The target is a 2Fe-2S ferredoxin from Alphaproteobacteria.

Target sequence: MPSVIFVKRDGSEVTIEADAGLSVMEIGRDNGIGLEGTCGGSLSCATCHVVVDEAWVEKTGAPSADEEDMLDLAFGLEDTSRLGCQIKMTDDLDGLKLRLPDDD

Starting nanobody, numbered sequentially along the chain: QVKLQQSGGGLVQPGGSLRLSCAASESILRRYAAGWYRQAPGNQRELVATISVRLRIKYADSVKGRFTISRDNAKNTVYLQMNNLEPGDTAVYYCNLAQYTRDGDLIEYWGQGTQVTVSS

The predicted pose of the binder on its target:
Amino acid sequence: MPSVIFVKRDGSEVTIEADAGLSVMEIGRDNGIGLEGTCGGSLSCATCHVVVDEAWVEKTGAPSADEEDMLDLAFGLEDTSRLGCQIKMTDDLDGLKLRLPDDD
Amino acid sequence: QVKLQQSGGGLVQPGGSLRLSCAASESILRRYAAGWYRQAPGNQRELVATISVRLRIKYADSVKGRFTISRDNAKNTVYLQMNNLEPGDTAVYYCNLAQYTRDGDLIEYWGQGTQVTVSS
Repeated sequence: MPSVIFVKRDGSEVTIEADAGLSVMEIGRDNGIGLEGTCGGSLSCATCHVVVDEAWVEKTGAPSADEEDMLDLAFGLEDTSRLGCQIKMTDDLDGLKLRLPDDD
Repeated sequence: QVKLQQSGGGLVQPGGSLRLSCAASESILRRYAAGWYRQAPGNQRELVATISVRLRIKYADSVKGRFTISRDNAKNTVYLQMNNLEPGDTAVYYCNLAQYTRDGDLIEYWGQGTQVTVSS
């Protein structure tokens, strides 16, 4: 079962094991790490905004044009930002590391 | 309250150039996506160009190659350089800053509008 590492806003790390096929948004939302997903992954919000660790950017792939359009409006946008609903866990992403964007 | 002050419009002949400026009254530009929109009489407001915080730029097909959007975060100013202007570019141009909050609410600011007229 692959695992994902969330770095919370206070700097603490939480490792969550999750079935392949779940999105980062679903995993984070369901495990209380402070990640939301108000639109349920329909690309009409940016509440599942995560920052992918640079070591993992290539493996998570490029965002679609629709994801990039929504990301352009996200609070705290960074170079490796993604919408967590668009990253699906696979066995190749075991150990995926990402963090929540900084607070105001 | 944040205000966007636009400048730089006017009357120009076809083939001419204009540069529009949009200055924010507070130091907020670095946190917002910026854009230029235009509206001709009787038409809906349409997107002209956007530039994100990460400098990702989009243009309407009708202006690609002729218009250039840029931002100067130190001066809190967004620019639109318009070259090779055509009569179809005649419109009121509006600058916009936009961002979703962490809670998913959209915050927008709009400039007052600047008339651009391209006539032979």

Every structure and outcome described here was predicted by a model, and none was measured by experiment.

## Step 1: A98L

Carrying A98L, the binder was predicted to interact with the target more weakly than its parent, the best design so far and here the starting nanobody. Ala98, in CDR3, only grazed the target's Leu73. Leucine might have extended that hydrophobic contact, but the variant could not be placed reliably, suggesting too little room for it. Ala98 was retained.

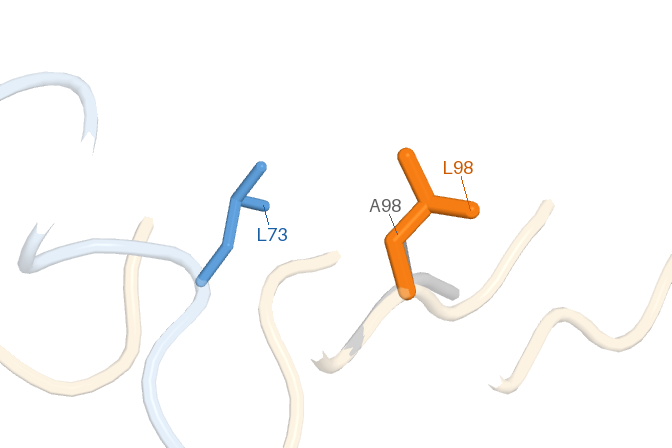
A98L beside the target's Leu73, with the old side chain in gray, the new one in orange and target residues in blue. The close-ups each come from a single predicted structure, whose polar contacts are dashed; the text counts only contacts that most of the models share.

## Step 2: Q99M

Q99M made no appreciable difference to predicted binding. Gln99 of CDR3 rested against Phe75 in a target loop, and methionine did the same. A flexible, nonpolar side chain is a reasonable partner for an aromatic ring, but it brought no evident gain here, and the parent was kept.

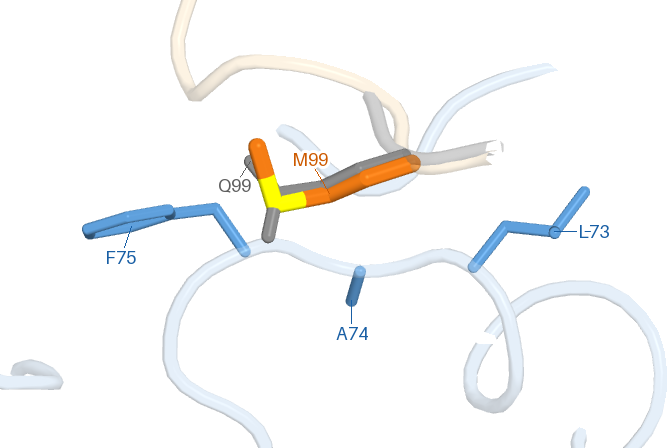
Q99M with the target's Leu73, Ala74 and Phe75.

## Step 3: R102L

As a variant of the parent, R102L was predicted to be about equally effective. Arg102 of CDR3 touched the target's Phe75, formed a salt bridge with its Asp103 and hydrogen-bonded to the backbone of its Pro101 and Asp102. It also lay against the like-charged target residue Arg9. Leucine still touched Phe75 and Asp103 but gave up both the polar bonds and the repulsion, changes that may have offset each other. Arg102 stayed.

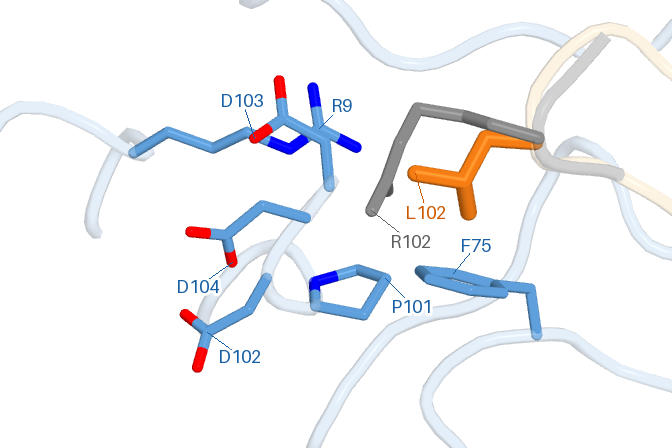
R102L with the target's Arg9, Phe75 and Pro101 through Asp104.

## Step 4: R54E

With R54E, the modelled interaction was weaker than the parent's. Arg54 of CDR2 lay along the target loop of Leu77, Glu78 and Asp79, hydrogen-bonding to the backbone of the latter two. Glutamate cannot donate those bonds and would bring negative charge to an acidic loop, which probably explains why no dependable complex emerged. The mutation was dropped.

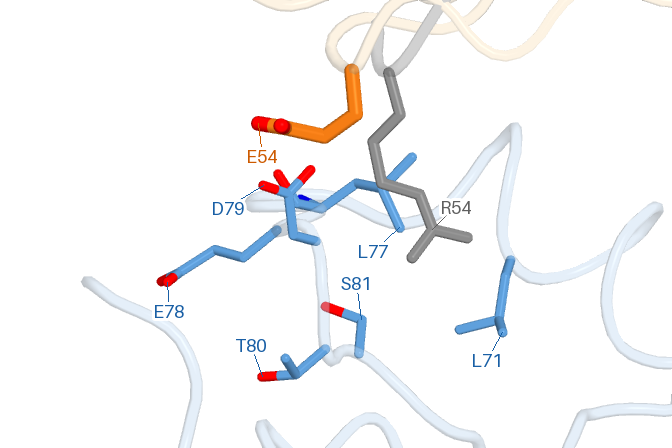
R54E with the target's Leu71 and Leu77 through Ser81.

## Step 5: S52G

S52G left predicted binding essentially unchanged. Ser52 of CDR2 sat against Asp72 on a target helix, whereas glycine only brushed it. The serine side chain therefore seemed to contribute little, but removing it offered no advantage and the parent was retained.

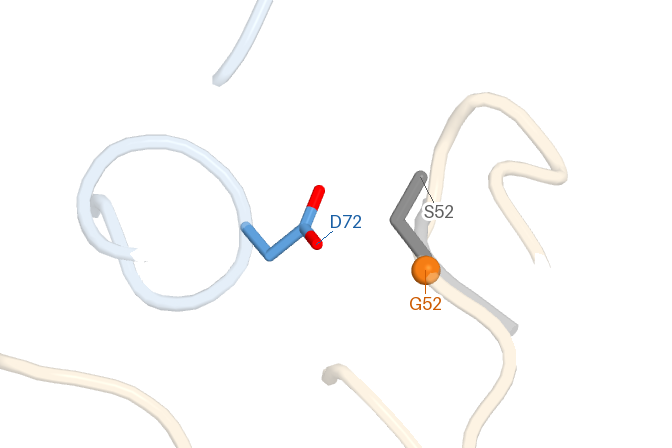
S52G beside the target's Asp72.

## Step 6: R54K

The R54K variant was predicted to bind about as well as the parent. Lysine kept contact with the target's Leu77 and Glu78 and replaced arginine's hydrogen bonds to the backbone with a salt bridge to Asp79. The binder's Val53 also came against Leu77. Either long, positive side chain apparently suited this acidic loop, and Arg54 remained.

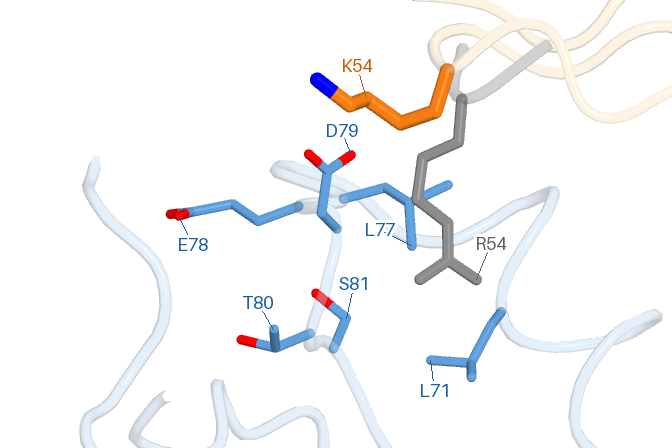
R54K with the target's Leu71 and Leu77 through Ser81.

## Step 7: Y100P

Carrying Y100P, the binder had a far weaker predicted interaction than the parent. Tyr100 of CDR3 touched the target's Met70 and Leu73, and its main chain hydrogen-bonded to the main chain of Leu73 and Phe75. Proline lacks an amide hydrogen and restricts the backbone, so it probably disrupted this pairing. The variant had no convincing binding mode and was discarded.

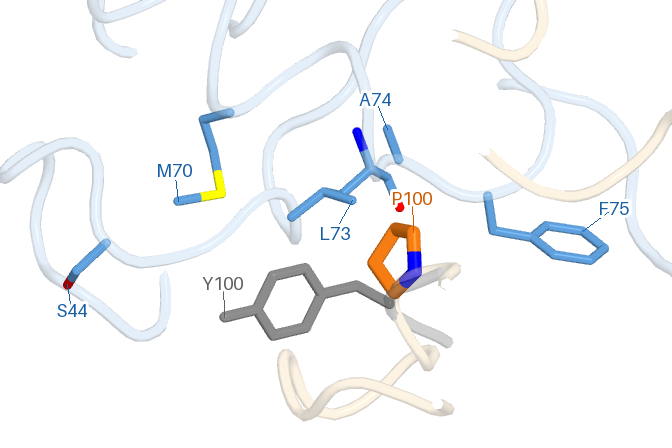
Y100P, laid onto the parent's pose, with the target's Met70, Leu73, Ala74 and Phe75.

## Step 8: R54Y

R54Y made predicted binding much worse. The model could not settle on a complex once tyrosine replaced the arginine that had followed the target's Leu77, Glu78 and Asp79. Since lysine had been tolerated, the likely causes were the loss of positive charge and a rigid ring where a flexible chain had fitted. Arg54 was kept.

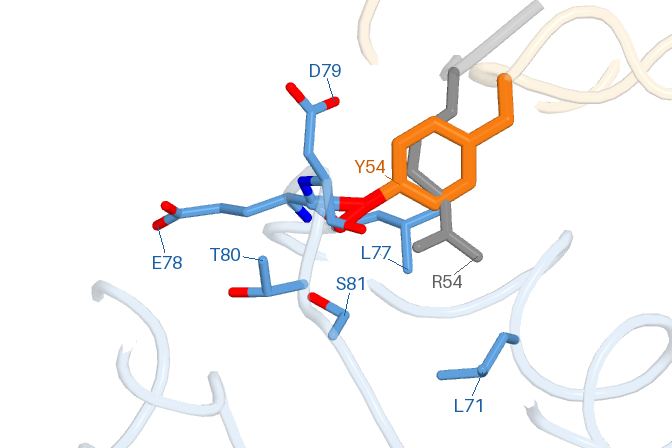
R54Y with the target's Leu71 and Leu77 through Ser81.

## Step 9: S52Y

As a variant of the parent, S52Y was a much weaker predicted binder. Serine had fitted closely against the target's Asp72, but with tyrosine the binder's placement became uncertain. Given that glycine had been accepted, the ring was probably too large for the space beside the helix. The mutation was not adopted.

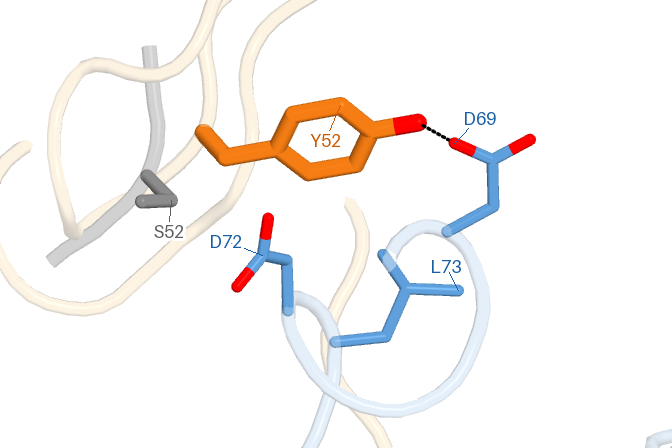
S52Y with the target's Asp69, Asp72 and Leu73.

## Step 10: D105E

With D105E, the computed interaction roughly matched the parent's. Neither Asp105 of CDR3 nor the glutamate replacing it made lasting contact with the target. A slightly longer side chain of the same charge had little to act on, and the parent was unchanged.

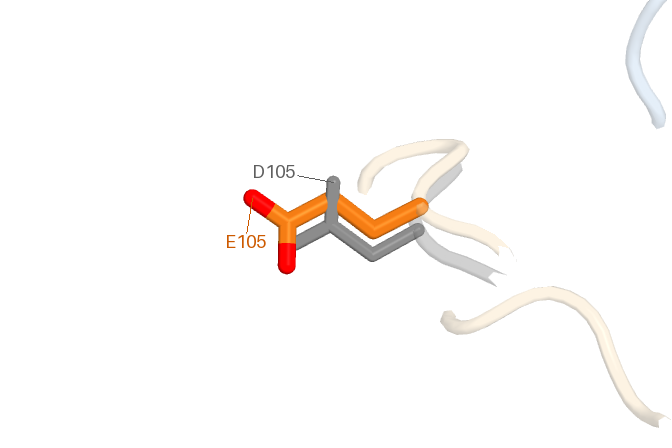
D105E, with no target residue close enough to be drawn.

## Step 11: K58S

K58S sharply weakened predicted binding. Lys58 of CDR2 had formed a salt bridge with Asp69 on the target's acidic helix. Serine has neither the charge nor the reach to replace it, and the variant yielded no trustworthy complex. This suggested that the ion pair was an important anchor, and Lys58 was retained.

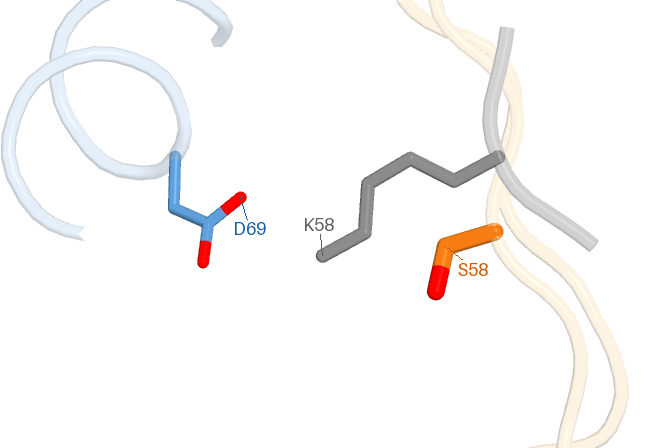
K58S beside the target's Asp69.

## Step 12: G104N

The G104N variant was predicted to be a stronger binder than the parent. Gly104 of CDR3 had scarcely reached Thr47 in a target loop, whereas asparagine rested against it. Elsewhere, the binder's Arg54 gained a hydrogen bond to the backbone of the target's Ser81. A modest polar side chain plausibly filled a gap beside the threonine and helped seat the binder. This design became the parent.

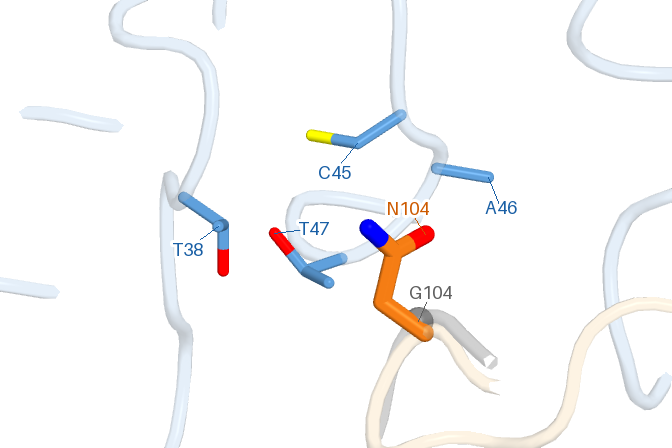
G104N with the target's Thr38, Cys45, Ala46 and Thr47.

## Step 13: Y100L

Carrying Y100L, the binder was predicted to hold the target about as well as the new parent. Leucine kept the contact and main-chain hydrogen bond with the target's Leu73 but lost the contact with Met70 and the bond to Phe75. Meanwhile, the binder's Asn104 reached the target's Cys45 and hydrogen-bonded to the backbone of Ala46, perhaps compensating. Set beside the proline result, this suggested that backbone pairing mattered more than the aromatic ring. Tyr100 stayed.

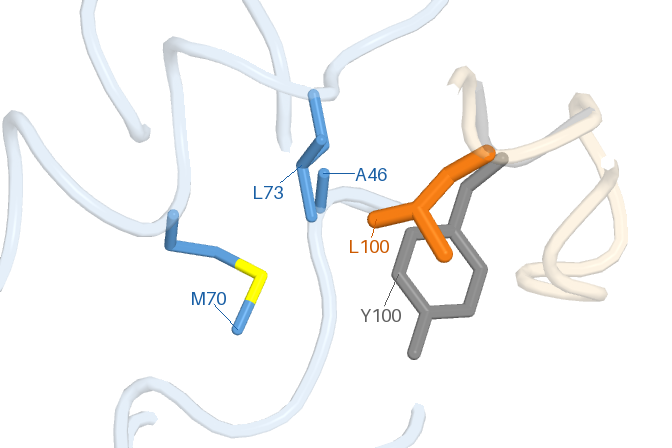
Y100L with the target's Ala46, Met70 and Leu73.

## Step 14: S52K

S52K made the binder much worse in the prediction. Lysine might have paired with the target's Asp72, which serine had touched, but no well-defined complex was found. With glycine tolerated and both tyrosine and lysine disfavored, size appeared to govern this position even when the charge was complementary. Ser52 was kept.

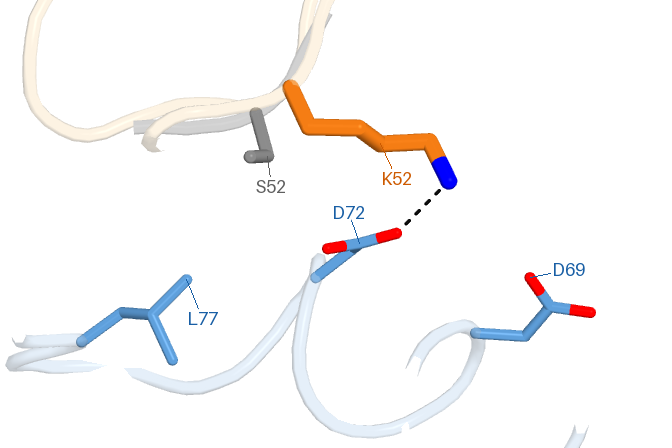
S52K with the target's Asp69, Asp72 and Leu77.

## Step 15: Q99M

As a variant of the parent that now contained Asn104, Q99M was a stronger predicted binder. Methionine lay against the target's Phe75 as glutamine had, and the binder's Val53 gained contact with the target's Leu77. The contacts did not clearly explain why a mutation that had been neutral in step 2 now helped, although Asn104 may have altered the seating of CDR3. Met99 was carried forward.

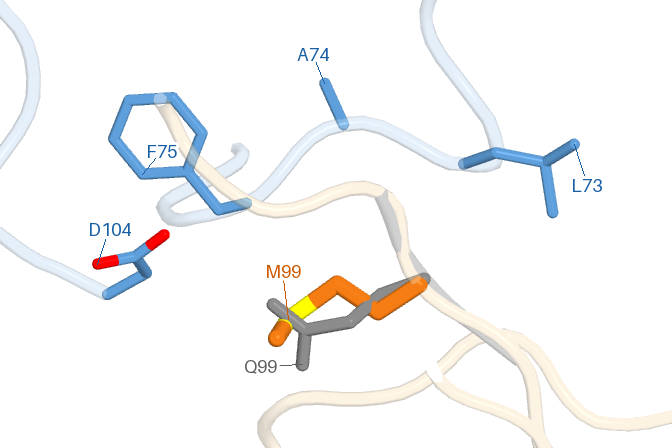
Q99M with the target's Leu73, Ala74, Phe75 and Asp104.

## Step 16: R56E

With R56E, the modelled interaction was far weaker than the parent's. Arg56 of CDR2 had formed salt bridges with Glu68, Asp69 and Asp72, clustered on the target's helix. Glutamate would turn that attraction into repulsion, consistent with the model's failure to place the variant securely. The mutation was rejected.

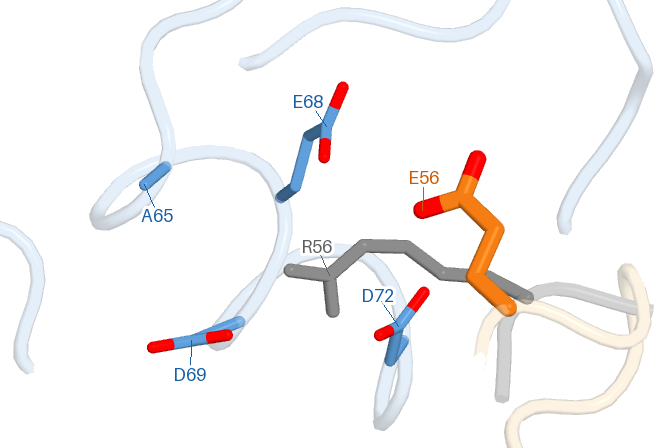
R56E with the target's Ala65, Glu68, Asp69 and Asp72.

## Step 17: N104L

N104L greatly reduced predicted binding. Asparagine had sat against the target's Thr47, while the leucine variant found no reliable position on the target. Because asparagine had outperformed glycine, the site appeared to reward a side chain, but perhaps only a compact, polar one compatible with the nearby threonine and loop backbone. Asn104 remained.

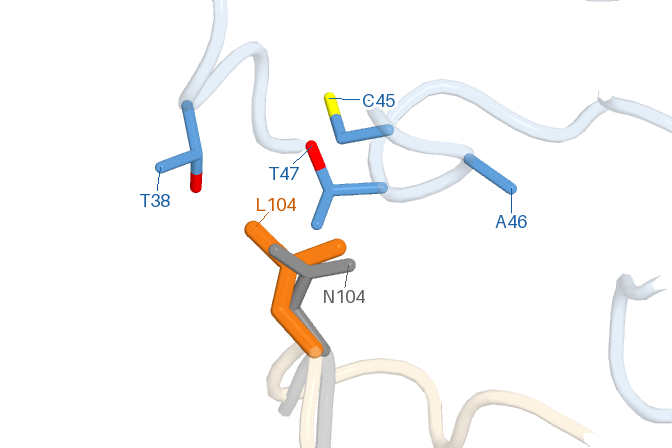
N104L with the target's Thr38, Cys45, Ala46 and Thr47.

## Step 18: R56S

The R56S variant was predicted to bind far more weakly than the parent. Serine removed the salt bridges to the target's Glu68, Asp69 and Asp72 without adding negative charge, yet the complex again could not be modelled with confidence. Avoiding repulsion was apparently not enough, and the cluster seemed to need a long, positive partner. Arg56 was retained.

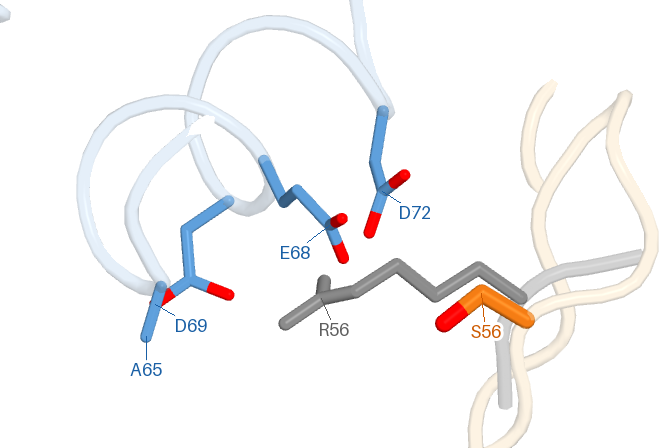
R56S with the target's Ala65, Glu68, Asp69 and Asp72.

## Step 19: A33L

Carrying A33L, the binder formed a stronger predicted interaction than the parent. Ala33 of CDR1 had only skimmed the target's Asp72 and Leu73, whereas leucine settled against both. The binder's Arg54 also gained a salt bridge with the target's Glu68. The larger side chain probably filled spare space against the helix, where Leu73 offered a hydrophobic partner. The mutation was adopted.

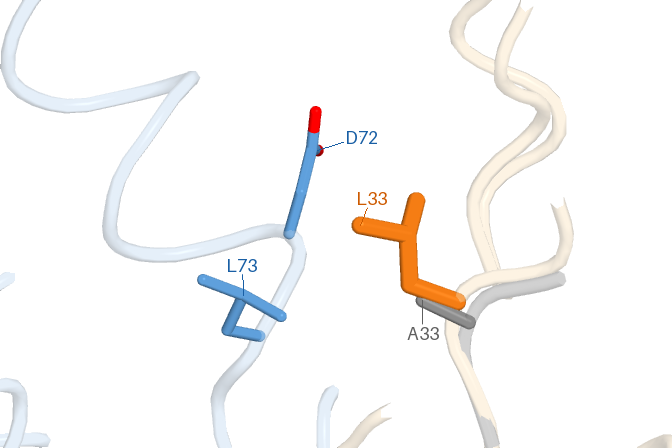
A33L with the target's Asp72 and Leu73.

## The resulting design

The best design combined G104N, Q99M and A33L. It was predicted to bind far better than the starting nanobody, and its interface was modelled with confidence.

Final sequence: QVKLQQSGGGLVQPGGSLRLSCAASESILRRYLAGWYRQAPGNQRELVATISVRLRIKYADSVKGRFTISRDNAKNTVYLQMNNLEPGDTAVYYCNLAMYTRDNDLIEYWGQGTQVTVSS

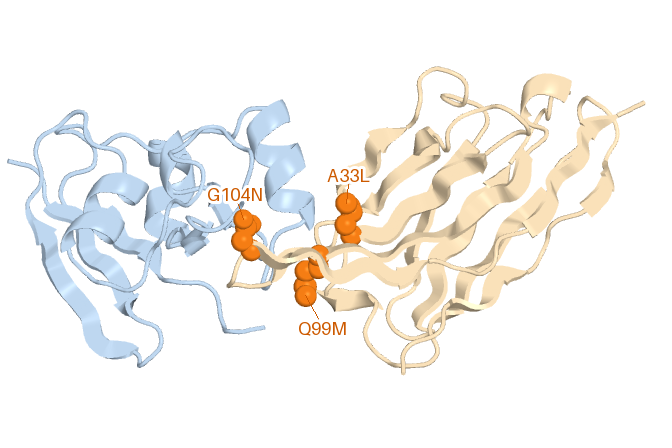
The whole final complex, with the target in pale blue, the binder in pale orange and the side chains changed by A33L, Q99M and G104N as orange spheres.

## What the target wants

The predictions favored long, positive side chains in CDR2 facing the target's acidic surface. The binder's Arg56 and Lys58 engaged the helix bearing Glu68, Asp69 and Asp72, while position 54, as arginine or lysine, followed the loop from Leu77 to Asp79. Charge was less decisive at binder position 102, near the target's Arg9, where leucine served about as well as arginine.

Around the target's Leu73 and Phe75, the predictions favored nonpolar contact and main-chain pairing. That meant leucine at binder position 33, methionine at 99 once Asn104 was present, and a residue at 100 whose backbone could hydrogen-bond to the target, such as tyrosine or leucine. Against the target's Thr47, they favored the polar asparagine at binder position 104.

The changes to avoid, by the same predictions, were loss or reversal of the binder's positive charge at 54, 56 or 58, proline at 100, leucine at 104, and bulk at 52 or 98. A light contact did not always mean spare room: replacing alanine with leucine beside the target's Leu73 improved predicted binding from position 33 and weakened it from position 98.